The target is the nucleotide exchange factor GrpE from a member of the Parcubacteria group, a protein family best known for helping Hsp70 chaperones release ADP.

Target sequence: MSEQFKGEKGPASENLEDQKHRELQEAMDEEDRIMREIDNVLASTQDKAEAEKIVLEKLAPLMDEAMKKSSEALRVWLDTMREASERERKELNDMEKDLGKE

The binder is a designed miniprotein of 80 residues.

Starting binder sequence: DSDRRERYLREIKEILEEAIHYRDFFIVILLDIKDDDDDKRKELIKRIKEPKNALKQALREVKELMKRLDRDDDDDDDDD

In silico complex, binder last:
């Protein structure tokens, strides 16, 4: 427990990228879990009409909600990655200007 | 730094491809259900198609970001 930190300073931007990446992975894992449950219900329920009703009324709304969460997490993650890439590119351009290239 | 971002992009590209596959599979499951009168079924298919389209757009954006971070001039990425 004495190794809580590695002596980092200002972890906000690094924390954000890791956080959004983890949130996206968790949302996709939840989708996978719900899809597996749908598959299990369809495969294991003897009455097909009952299985289809369970999927439509219970599991599909859960899948819809999980898909909304994953779509939001993806959009946020993409924005974070794009902003980081653009900031790095701008820093490189500023360094080239400083070197006086023509 | 750019290596780390490229790794993240490649990981998310694989996740997106898998997520699109699951949505295609789920649409097939819903279409196989023989309940044409159910407004919930139709609404769910519509709700799945919208996120699927968003995922495809996101995959395209990821490929564009990978292109910008790569030194290689790949004009067409056929990768599954």
């Amino acid at each position: 427990m004495s190794e809580q930190f590695k002596g980092e300073k200002g972890p906000a931007s690094e924390n954000l990228e890791d956080q959004k990446h983890r949130e996206l992975q968790e949302a996709m894992d939840e989708e996978d879990r719900i899809m597996r449950e749908i598959d299990n219900v369809l495969a294991s329920t003897q009455d097909k009409a009952e299985a289809e009703k369970i999927v439509l009324e219970k599991l599909a709304p859960l899948m819809d909600e999980a898909m909304k969460k994953s779509s939001e997490a993806l959009r946020v993650w993409l924005d974070t990655m794009r902003e980081a890439s653009e900031r790095e590119r701008k820093e490189l351009n500023d360094m080239e200007k400083d070197l006086g290239k023509e | 730094d750019s290596d780390r971002r490229e790794r993240y992009l490649r990981e998310i590209k694989e996740i997106l491809e898998e997520a699109i596959h699951y949505r295609d599979f789920f649409i097939v499951i819903l279409l196989d259900i023989k309940d044409d009168d159910d407004d919930k079924r139709k609404e769910l298919i519509k709700r799945i198609k919208e996120p699927k389209n968003a995922l495809k757009q996101a995959l395209r954006e990821v490929k564009e970001l990978m292109k910008r971070l790569d030194r290689d001039d790949d004009d067409d990425d056929d990768d599954d």

The starting design was two helices joined by an acidic loop and followed by a long acidic tail. In its modelled complex, both helices lay against helical parts of the target. Helix 1 did most of the work. Its Tyr8, Leu9, Ile12, Ile15 and Leu16 ran along a greasy strip that included the target's Leu24, Met28, Leu74, Trp77 and Met81, while its Phe26 and Ile29 reached the target's Met35, Ile38 and Leu42. Around that strip sat charged partners: the binder's Arg5 near the target's Glu17 and Glu88, and its Arg23 near Glu31. In the loop, Ile33 rested on the target's Glu52 and Leu56. Helix 2 added Leu44 against Ala60, Arg47 paired with Asp64, and Glu61 paired with Arg82. Every structure and every verdict on binding here was computed; nothing was tested at the bench.

## Trial 1: R5N/R47K/V62T

The first variant changed three positions. Arg5, near the start of helix 1, formed salt bridges with the target's Glu17 and Glu88 and lay against Met81. Arg47, on helix 2, paired with the target's Asp64, close to the like-charged Lys68. Val62 only grazed Trp77 and Leu78.

Predicted binding to the target after R5N/R47K/V62T: about unchanged, tentatively. The starting design stayed in place. Asn5 kept a hydrogen bond to Glu88, Lys47 made only slight contact with Asp64, and Thr62 still brushed Leu78. Binder Ile12 picked up Leu78 and Met81, which may have offset the weakened charge pairing.

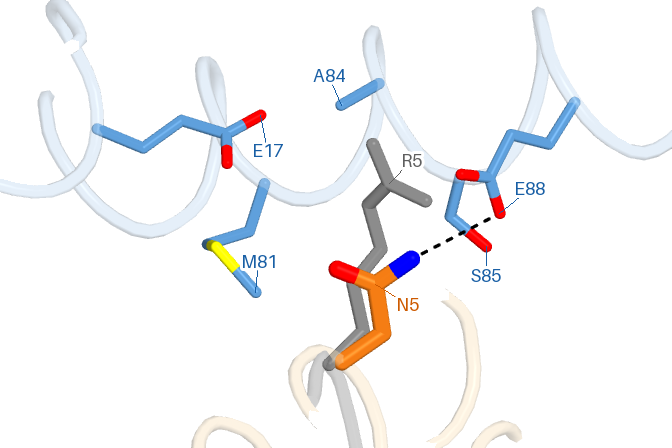
R5N near the target's Glu17, Met81 and Glu88, with the old arginine in gray, the new asparagine in orange and the target's residues in blue. In every panel, a dashed line is a polar contact in that particular model; the text counts only contacts that most of the models share.

## Trial 2: I33F/R41K/A54E

These substitutions fell in the loop and helix 2. Ile33 sat on the target's Glu52 and Leu56, Arg41 lay against Leu56, and Ala54 had no steady contact.

If I33F/R41K/A54E is engineered into this binder, the target is predicted to find it a tighter partner. This variant became the best design so far. Phe33 covered Leu42, Glu52, Val55 and Leu56, Glu54 formed a salt bridge with the target's Arg75, and Lys41 lost its contact. The larger aromatic ring and the new charge pair are both plausible contributors, but the trial did not separate them.

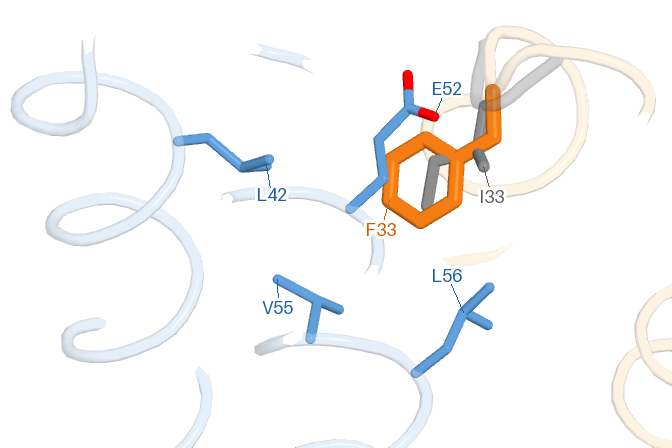
I33F beside the target's Leu42, Glu52, Val55 and Leu56.

## Trial 3: R5N/K34E/D76Q

Arg5 was again exchanged for asparagine, giving up a side chain that paired with Glu17 and Glu88 and touched Met81. Lys34, in the loop, made a hydrogen bond to the target's Glu52 through its backbone. Asp76, in the tail, touched nothing steadily.

Seemingly, the predicted affinity of the R5N/K34E/D76Q variant for the target, compared with that of the best design so far, was about the same. None of the three was kept. Asn5 held on to Met81 and a hydrogen bond to Glu88, and Gln76 stayed free of the target. Glu34 preserved the bond to Glu52, as might be expected of a contact made by the backbone rather than the side chain.

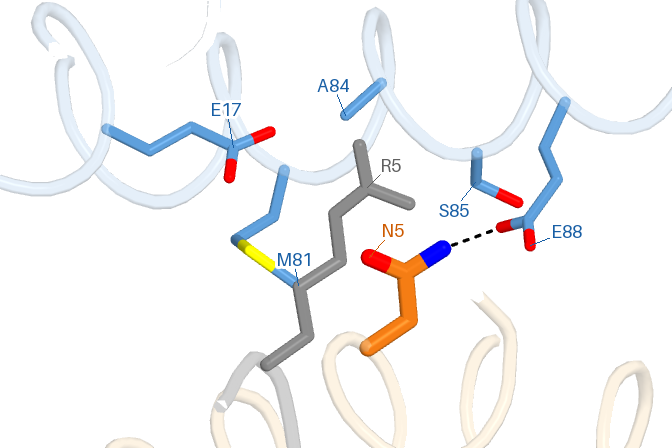
R5N near the target's Glu17, Met81, Ala84, Ser85 and Glu88.

## Trial 4: R47K/E61A/D74K

On helix 2, Arg47 was paired with the target's Asp64 and Glu61 with its Arg82. Asp74, in the tail, had no steady contact.

Upon R47K/E61A/D74K, the complex with the target was predicted to form less readily, and the best design so far was retained. Lys47 kept the salt bridge to Asp64, and Lys74 made no contact. Ala61 could not replace the lost pairing with Arg82, a likely part of the cost, although binder Arg4 gained a salt bridge to the target's Asp18.

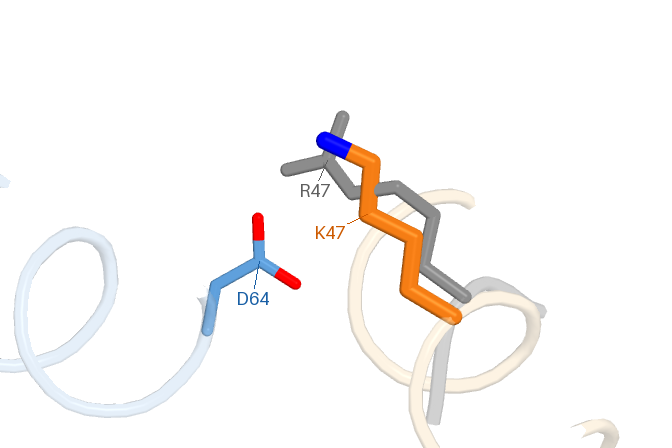
R47K beside the target's Asp64.

## Trial 5: R4L/F33Q/E54R

Arg4, at the start of helix 1, made light contact with the target's Asn15 and Asp18. Phe33 covered Leu42, Glu52, Val55 and Leu56, and Glu54 was paired with Arg75.

Predicted binding to the target after R4L/F33Q/E54R: greatly reduced, tentatively. The variant was dropped. The model could not place this binder with any certainty, so there were no new contacts to interpret. A polar glutamine in a greasy pocket, and an arginine facing the target's own Arg75, both look unfavorable on chemical grounds.

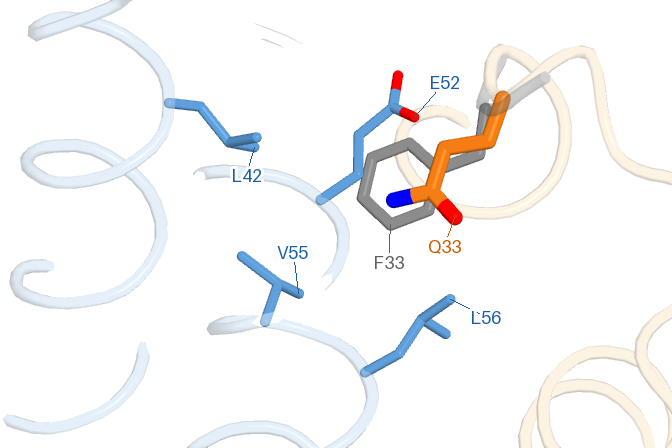
F33Q at the target's Leu42, Glu52, Val55 and Leu56.

## Trial 6: F26N/I48V/A58D

Phe26, in the second half of helix 1, nestled among the target's Met35, Ile38, Ala60 and Met63. On helix 2, Ile48 lay on Met67, and Ala58 lightly touched Leu74 and Leu78.

If F26N/I48V/A58D is engineered into this binder, the target is predicted to find it a much looser partner. The best design so far was unchanged. Again the modelled placement was too uncertain for contacts to be read. The likeliest problem is that polar Asn26 and charged Asp58 both faced nonpolar surface, though their shares cannot be told apart.

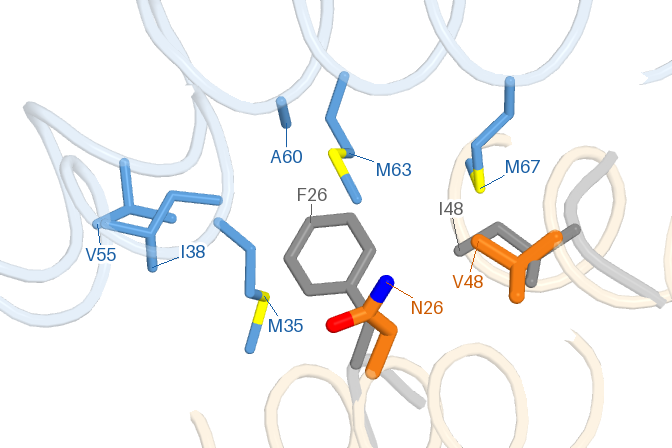
F26N and I48V near the target's Met35, Ile38, Val55, Ala60, Met63 and Met67.

## Trial 7: R4F/E18D/F33A

Arg4 still made only light contact with Asn15 and Asp18. Glu18, on helix 1, sat uncomfortably close to the target's Asp32, which carries the same charge. Phe33 held its four-residue patch around Leu56.

Seemingly, the predicted affinity of the R4F/E18D/F33A variant, compared with that of the best design so far, was lower. It was not adopted. Ala33 reached only Glu52, while Phe4 and Asp18 had no steady contact. Alanine is probably too small to fill the space the phenylalanine occupied, but the loss cannot be assigned to it alone.

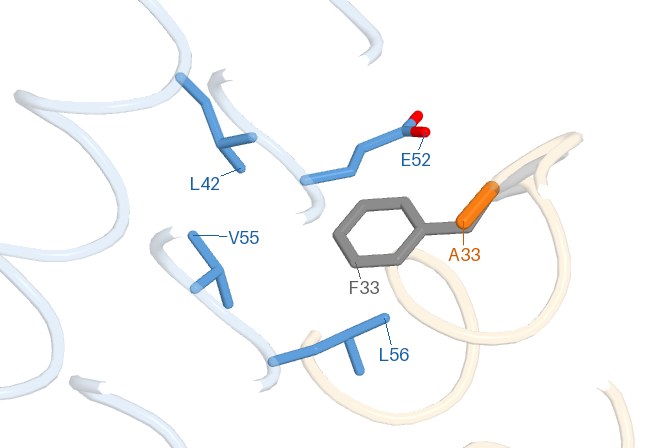
F33A at the target's Leu42, Glu52, Val55 and Leu56.

## Trial 8: Y22R/R47K/V62T

Tyr22, midway along helix 1, made a hydrogen bond to the target's Asp32 and lay against Asp32 and Met35. Arg47 was paired with Asp64, and Val62 brushed Leu78.

Upon Y22R/R47K/V62T, the complex with the target was predicted to form far more readily, and this variant became the best design so far. Arg22 made salt bridges with both Glu31 and Asp32. Lys47 and Thr62 kept only slight contacts. A positive side chain suits this acidic pair, and because R47K and V62T had changed little alongside R5N in the starting design, Y22R is the likelier source of the gain, though not a proven one.

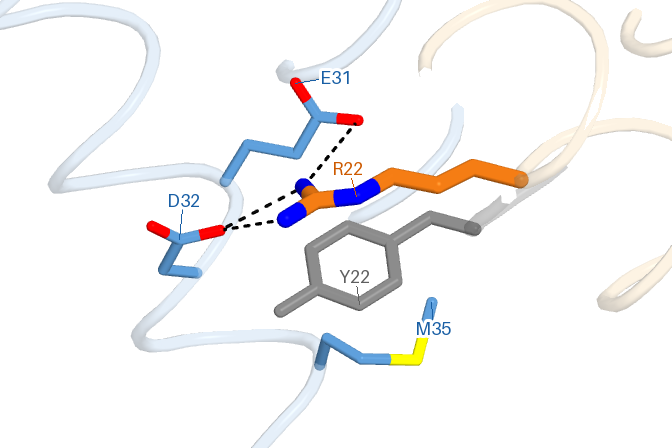
Y22R beside the target's Glu31, Asp32 and Met35.

## Trial 9: R23W/L55Q/L65W

Arg23, next to the new Arg22, made hydrogen bonds to the backbone of the target's Met67 and to Ser71, and lay along Met67. On helix 2, Leu55 lightly touched Ser71 and Leu65 rested on Arg82.

Predicted binding to the target after R23W/L55Q/L65W: greatly reduced, tentatively. The variant was set aside. Several contacts were actually gained: Trp23 met Glu31 and Met67, Gln55 met Ser70 and Leu74, and Trp65 spread over Met81, Arg82 and Ser85. The contacts do not fully explain the drop, but the loss of a positive charge beside Glu31 may have contributed.

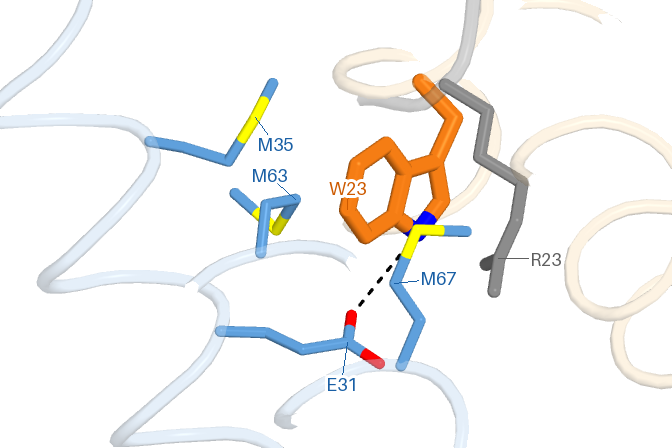
R23W near the target's Glu31, Met35, Met63 and Met67, with the old binder laid onto the new pose.

## Trial 10: R4N/Y8W/L44D

Arg4 now formed salt bridges with the target's Glu17 and Asp18. Tyr8 made a hydrogen bond to Asp18 and lay on His21, Trp77 and Met81. Leu44, on helix 2, rested on Ala60 and Asp64.

If R4N/Y8W/L44D is engineered into this binder, the target is predicted to find it a much looser partner. The best design so far stood. Asn4 lost its steady contacts, Trp8 kept Trp77 and Met81 but gave up Asp18, and Asp44 only grazed Leu56. One probable fault was the new negative charge of Asp44 near the target's Asp64.

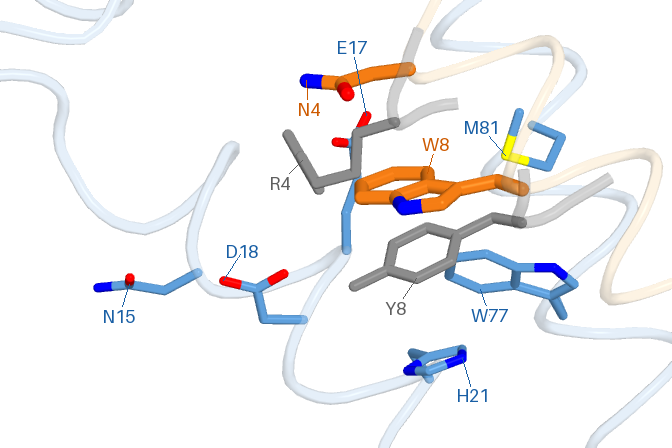
R4N and Y8W near the target's Asn15, Glu17, Asp18, His21, Trp77 and Met81.

## Trial 11: Y8F/F33V/D37E

Tyr8 was still bonded to the target's Asp18 and resting on His21, Trp77 and Met81. Phe33 covered Leu42, Glu52 and Val55. Asp37, in the loop, touched nothing steadily.

Seemingly, the predicted affinity of the Y8F/F33V/D37E variant, compared with that of the best design so far, was much lower, and the substitutions were discarded. Phe8 kept Trp77 and Met81 but, without a hydroxyl, could not keep the hydrogen bond to Asp18. Val33 reached Glu52 and Leu56 only, and Glu37 remained without contact. The trial does not show which loss mattered more.

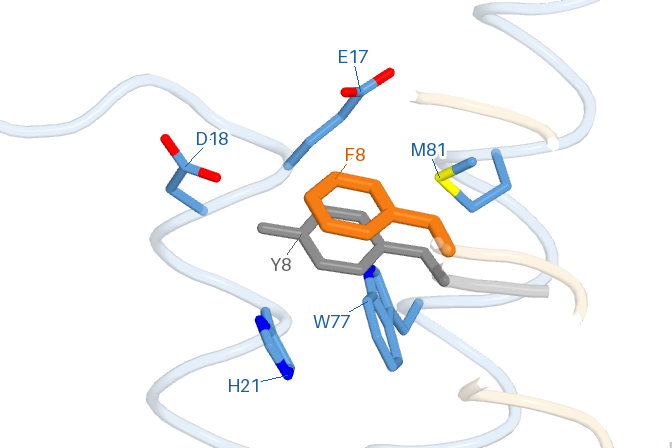
Y8F near the target's Glu17, Asp18, His21, Trp77 and Met81.

## Trial 12: R5N/E6L/E61Q

Arg5 was paired with the target's Glu17 and Glu88 and lay on Met81 and Ala84. Its neighbor Glu6 had no steady contact. Glu61, on helix 2, was paired with the target's Arg75 but sat near the target's like-charged Asp79.

Upon R5N/E6L/E61Q, the complex with the target was predicted to form far less readily. Nothing was carried forward. Asn5 only skimmed Ser85 and Glu88, Leu6 found no partner, and Gln61 merely brushed Arg82. Charge pairing was lost at both ends of this region, which is a reasonable but partial explanation, since R5N had cost little in its earlier trials.

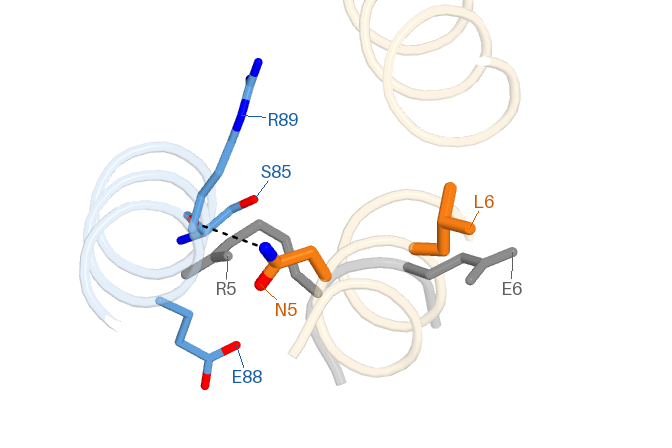
R5N and E6L near the target's Ser85, Glu88 and Arg89, with the old binder laid onto the new pose.

## Trial 13: R22E/I29P/L55Y

Arg22 was engaged with the target's Glu31 and Asp32. Ile29, further along helix 1, touched Leu42 lightly, and Leu55 did the same with Ser71.

Predicted binding to the target after R22E/I29P/L55Y: greatly reduced, tentatively. The best design so far remained. The whole binder shifted in the model. Glu22 now sat close to like-charged Asp32, Pro29 still grazed Leu42, and Tyr55 gained Met28, Leu74 and a hydrogen bond to Glu31. Repulsion at position 22 is a likely contributor, as is the proline, a residue that tends to disrupt helices.

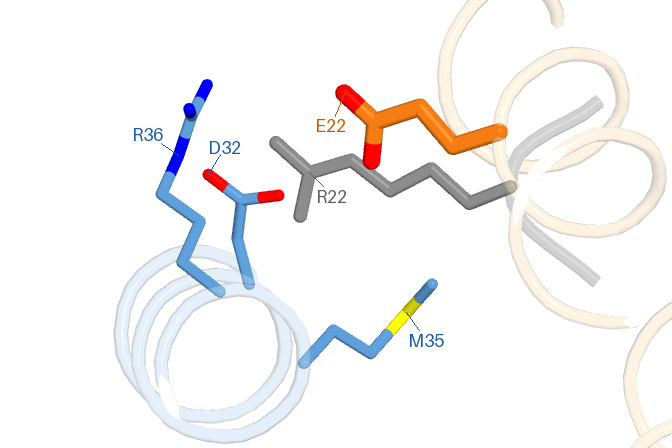
R22E near the target's Asp32, Met35 and Arg36, with the old binder laid onto the new pose.

## Trial 14: F26L/E61A/D79L

Phe26 rested on the target's Ile38, Ala60 and Met63. Glu61 was paired with Arg75, near the target's Asp79. The binder's own Asp79, in the tail, had no steady contact.

If F26L/E61A/D79L is engineered into this binder, the target is predicted to find it a tighter partner. This variant became the best design so far. Leu26 kept Met63, binder Leu30 gained Ala60, and Glu54 took up the salt bridge with Arg75; Ala61 and Leu79 made no steady contact. Leucine at least stayed nonpolar where the surface is nonpolar, but Arg5 lost its contacts too, so the contacts alone do not account for the gain.

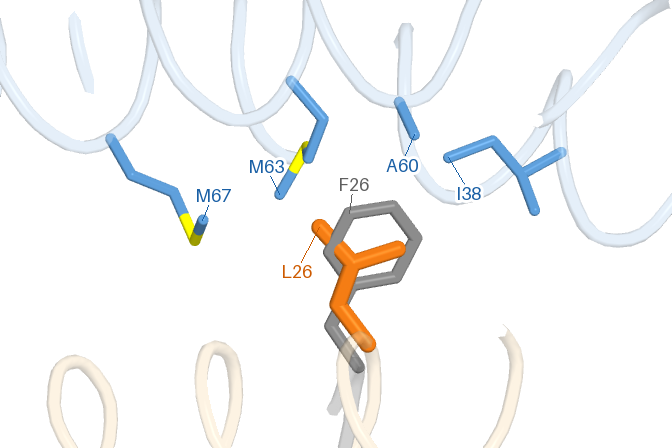
F26L near the target's Ile38, Ala60, Met63 and Met67.

## Trial 15: L44A/K56E/A58G

All three substitutions were on helix 2. Leu44 rested on the target's Ala60 and Pro61, while Lys56 and Ala58 had no steady contact.

Seemingly, the predicted affinity of the L44A/K56E/A58G variant, compared with that of the best design so far, was about the same, so no change was made. Ala44 only grazed Leu56, Glu56 stayed clear, and Gly58 lightly touched Leu74 and Leu78. The binder shifted, and Arg5 recovered its pairings with Glu17 and Glu88, which may have made up for the smaller side chain at 44.

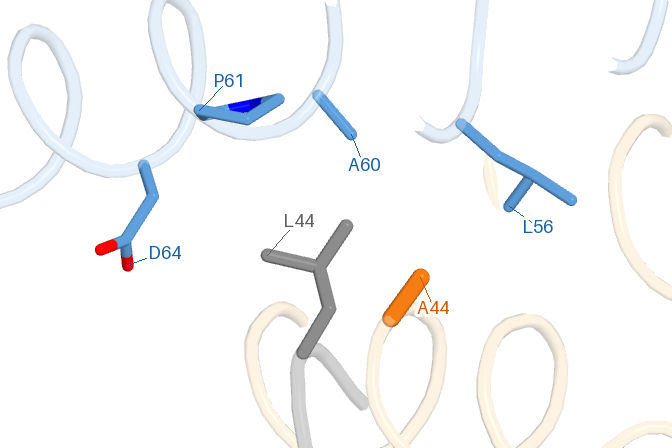
L44A near the target's Leu56, Ala60, Pro61 and Asp64.

## Trial 16: I15Y/L26Y/E54R

Ile15, on helix 1, lay on the target's Met28 and Leu74. Leu26 lay on Met63, and Glu54 was paired with Arg75.

Upon I15Y/L26Y/E54R, the complex with the target was predicted to form less readily, and the variant was not kept. Tyr15 met Gln25, Met28 and Asp29, and Tyr26 spread over Met35, Ile38 and Met63, all within a shifted pose. Arg54 lost its partner; setting a positive charge near the target's Arg75 probably hurt, although the two tyrosines may have contributed.

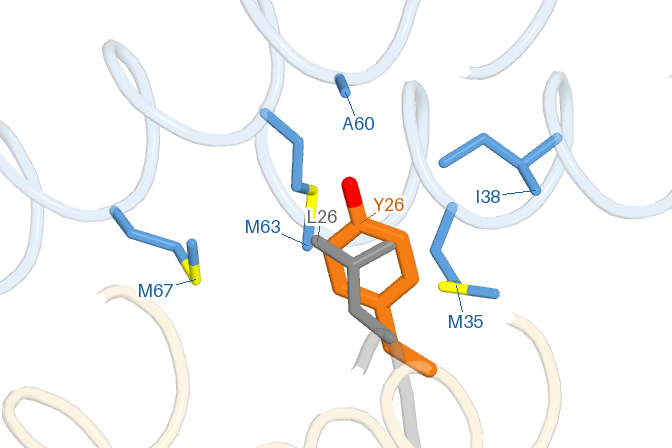
L26Y near the target's Met35, Ile38, Ala60, Met63 and Met67.

## Trial 17: D1E/E11D/R22Y

Asp1 had no steady contact. Glu11, on helix 1, made a hydrogen bond to the target's His21 and lay against it. Arg22 paired with Glu31 and Asp32 and also lay along Met63 and Met67.

Predicted binding to the target after D1E/E11D/R22Y: greatly reduced, tentatively. The best design so far held. Glu1 came near like-charged Glu88, and the shorter Asp11 barely reached His21. Tyr22 kept a hydrogen bond to Asp32 but lost Glu31, and without a positive charge it could form no salt bridge there, a likely part of the loss.

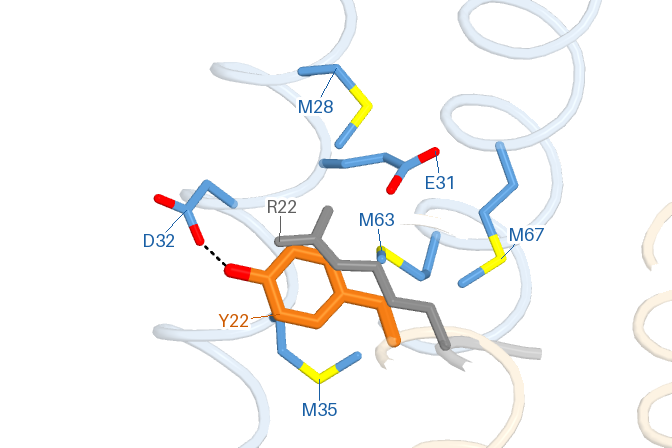
R22Y near the target's Met28, Glu31, Asp32, Met35, Met63 and Met67.

## Trial 18: R23T/K34R/L44K

Arg23 bonded to the backbone of the target's Met67 and lay on that residue. Lys34 made its backbone hydrogen bond to Glu52, and Leu44 rested on Ala60 and Pro61.

If R23T/K34R/L44K is engineered into this binder, the target is predicted to find it a looser partner. The substitutions went no further. Thr23 made no steady contact, Arg34 only grazed Glu52, and Lys44 moved onto Leu56 as the binder shifted. Threonine is probably too short to do arginine's job at 23, though the other two changes cannot be excluded.

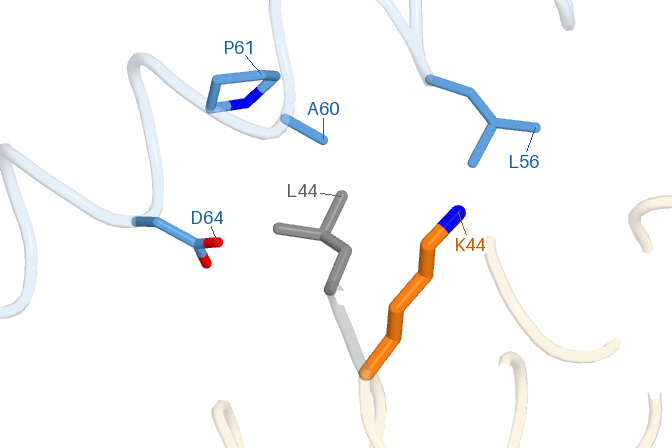
L44K near the target's Leu56, Ala60, Pro61 and Asp64.

## Trial 19: D1Y/Y8W/I48L

Asp1 had no steady contact, Tyr8 lay on the target's Met81, and Ile48, on helix 2, lay on Asp64.

Seemingly, the predicted affinity of the D1Y/Y8W/I48L variant, compared with that of the best design so far, was lower, and it was not adopted. Trp8 gained Glu17 and Trp77, Tyr1 lightly touched Glu88, and Leu48 stayed on Asp64. More contact did not bring a better prediction, and the contacts offer no clear reason.

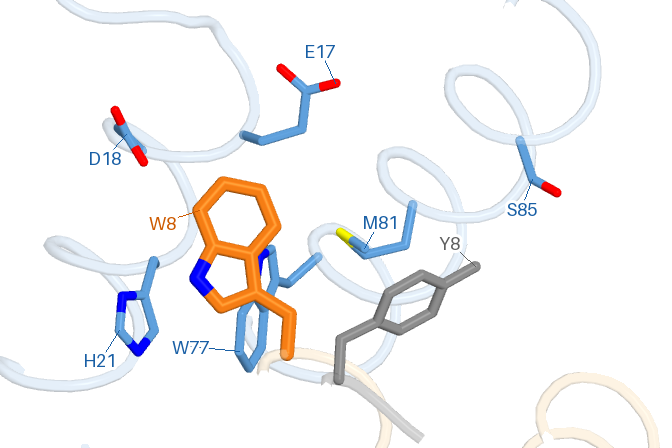
Y8W near the target's Glu17, Asp18, His21, Trp77, Met81 and Ser85.

## The best design overall

The best design overall was the F26L/E61A/D79L variant of trial 14, which also carried I33F/R41K/A54E and Y22R/R47K/V62T. It was predicted to bind far better than the starting design, in a confidently modelled pose.

Final binder sequence: DSDRRERYLREIKEILEEAIHRRDFLIVILLDFKDDDDDKKKELIKKIKEPKNELKQALRATKELMKRLDRDDDDDDDLD

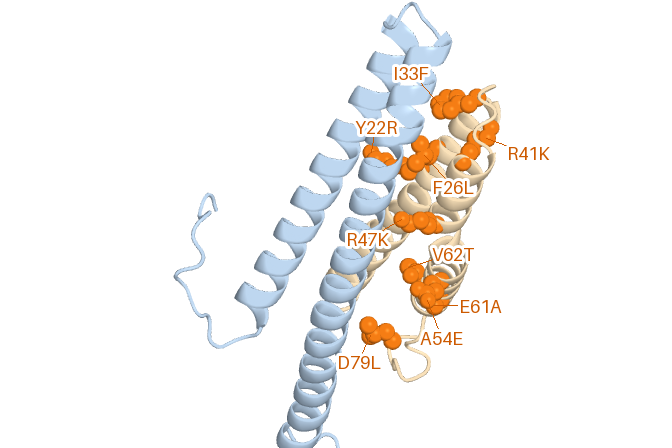
The whole final complex, with the target in pale blue, the binder in pale orange and the side chains that differ from the start as orange spheres.

## What this target wants from a binder

The predictions favor a helix whose nonpolar face follows the target's greasy strip, flanked by charges that oppose the target's own. Position 22 carries the clearest lesson. Arginine there met Glu31 and Asp32, and the variants that put glutamate or tyrosine in its place fell far behind, though always with other changes. Arginine also looks best kept at 23, where it reached Met67.

Position 33 favors a large aromatic side chain over Leu42, Val55 and Leu56; variants with glutamine, alanine or valine there all did worse. Position 26 wants something nonpolar: leucine came with a gain, whereas asparagine and tyrosine came with losses. Glutamate at 54 suits the target's Arg75, and both variants with arginine there fared worse. Tyrosine at 8 is the safer choice, since neither phenylalanine nor tryptophan appeared in a variant that improved. Position 44 seems to tolerate alanine but not, on this evidence, a charge.

Other positions are less settled. Asparagine at 5 cost little in two variants but appeared in a much weaker third. Alanine at 61 appeared in both a weaker and a stronger variant, so its effect seems to depend on what surrounds it.

What the predictions advise against is placing negative charge beside Asp32 or Asp64, positive charge beside Arg75, or polar groups in the greasy strip. They also warn against counting contacts as proof of strength, because some variants gained contacts and still ranked lower. Most substitutions were tried in groups, so these remain computed tendencies to be tested.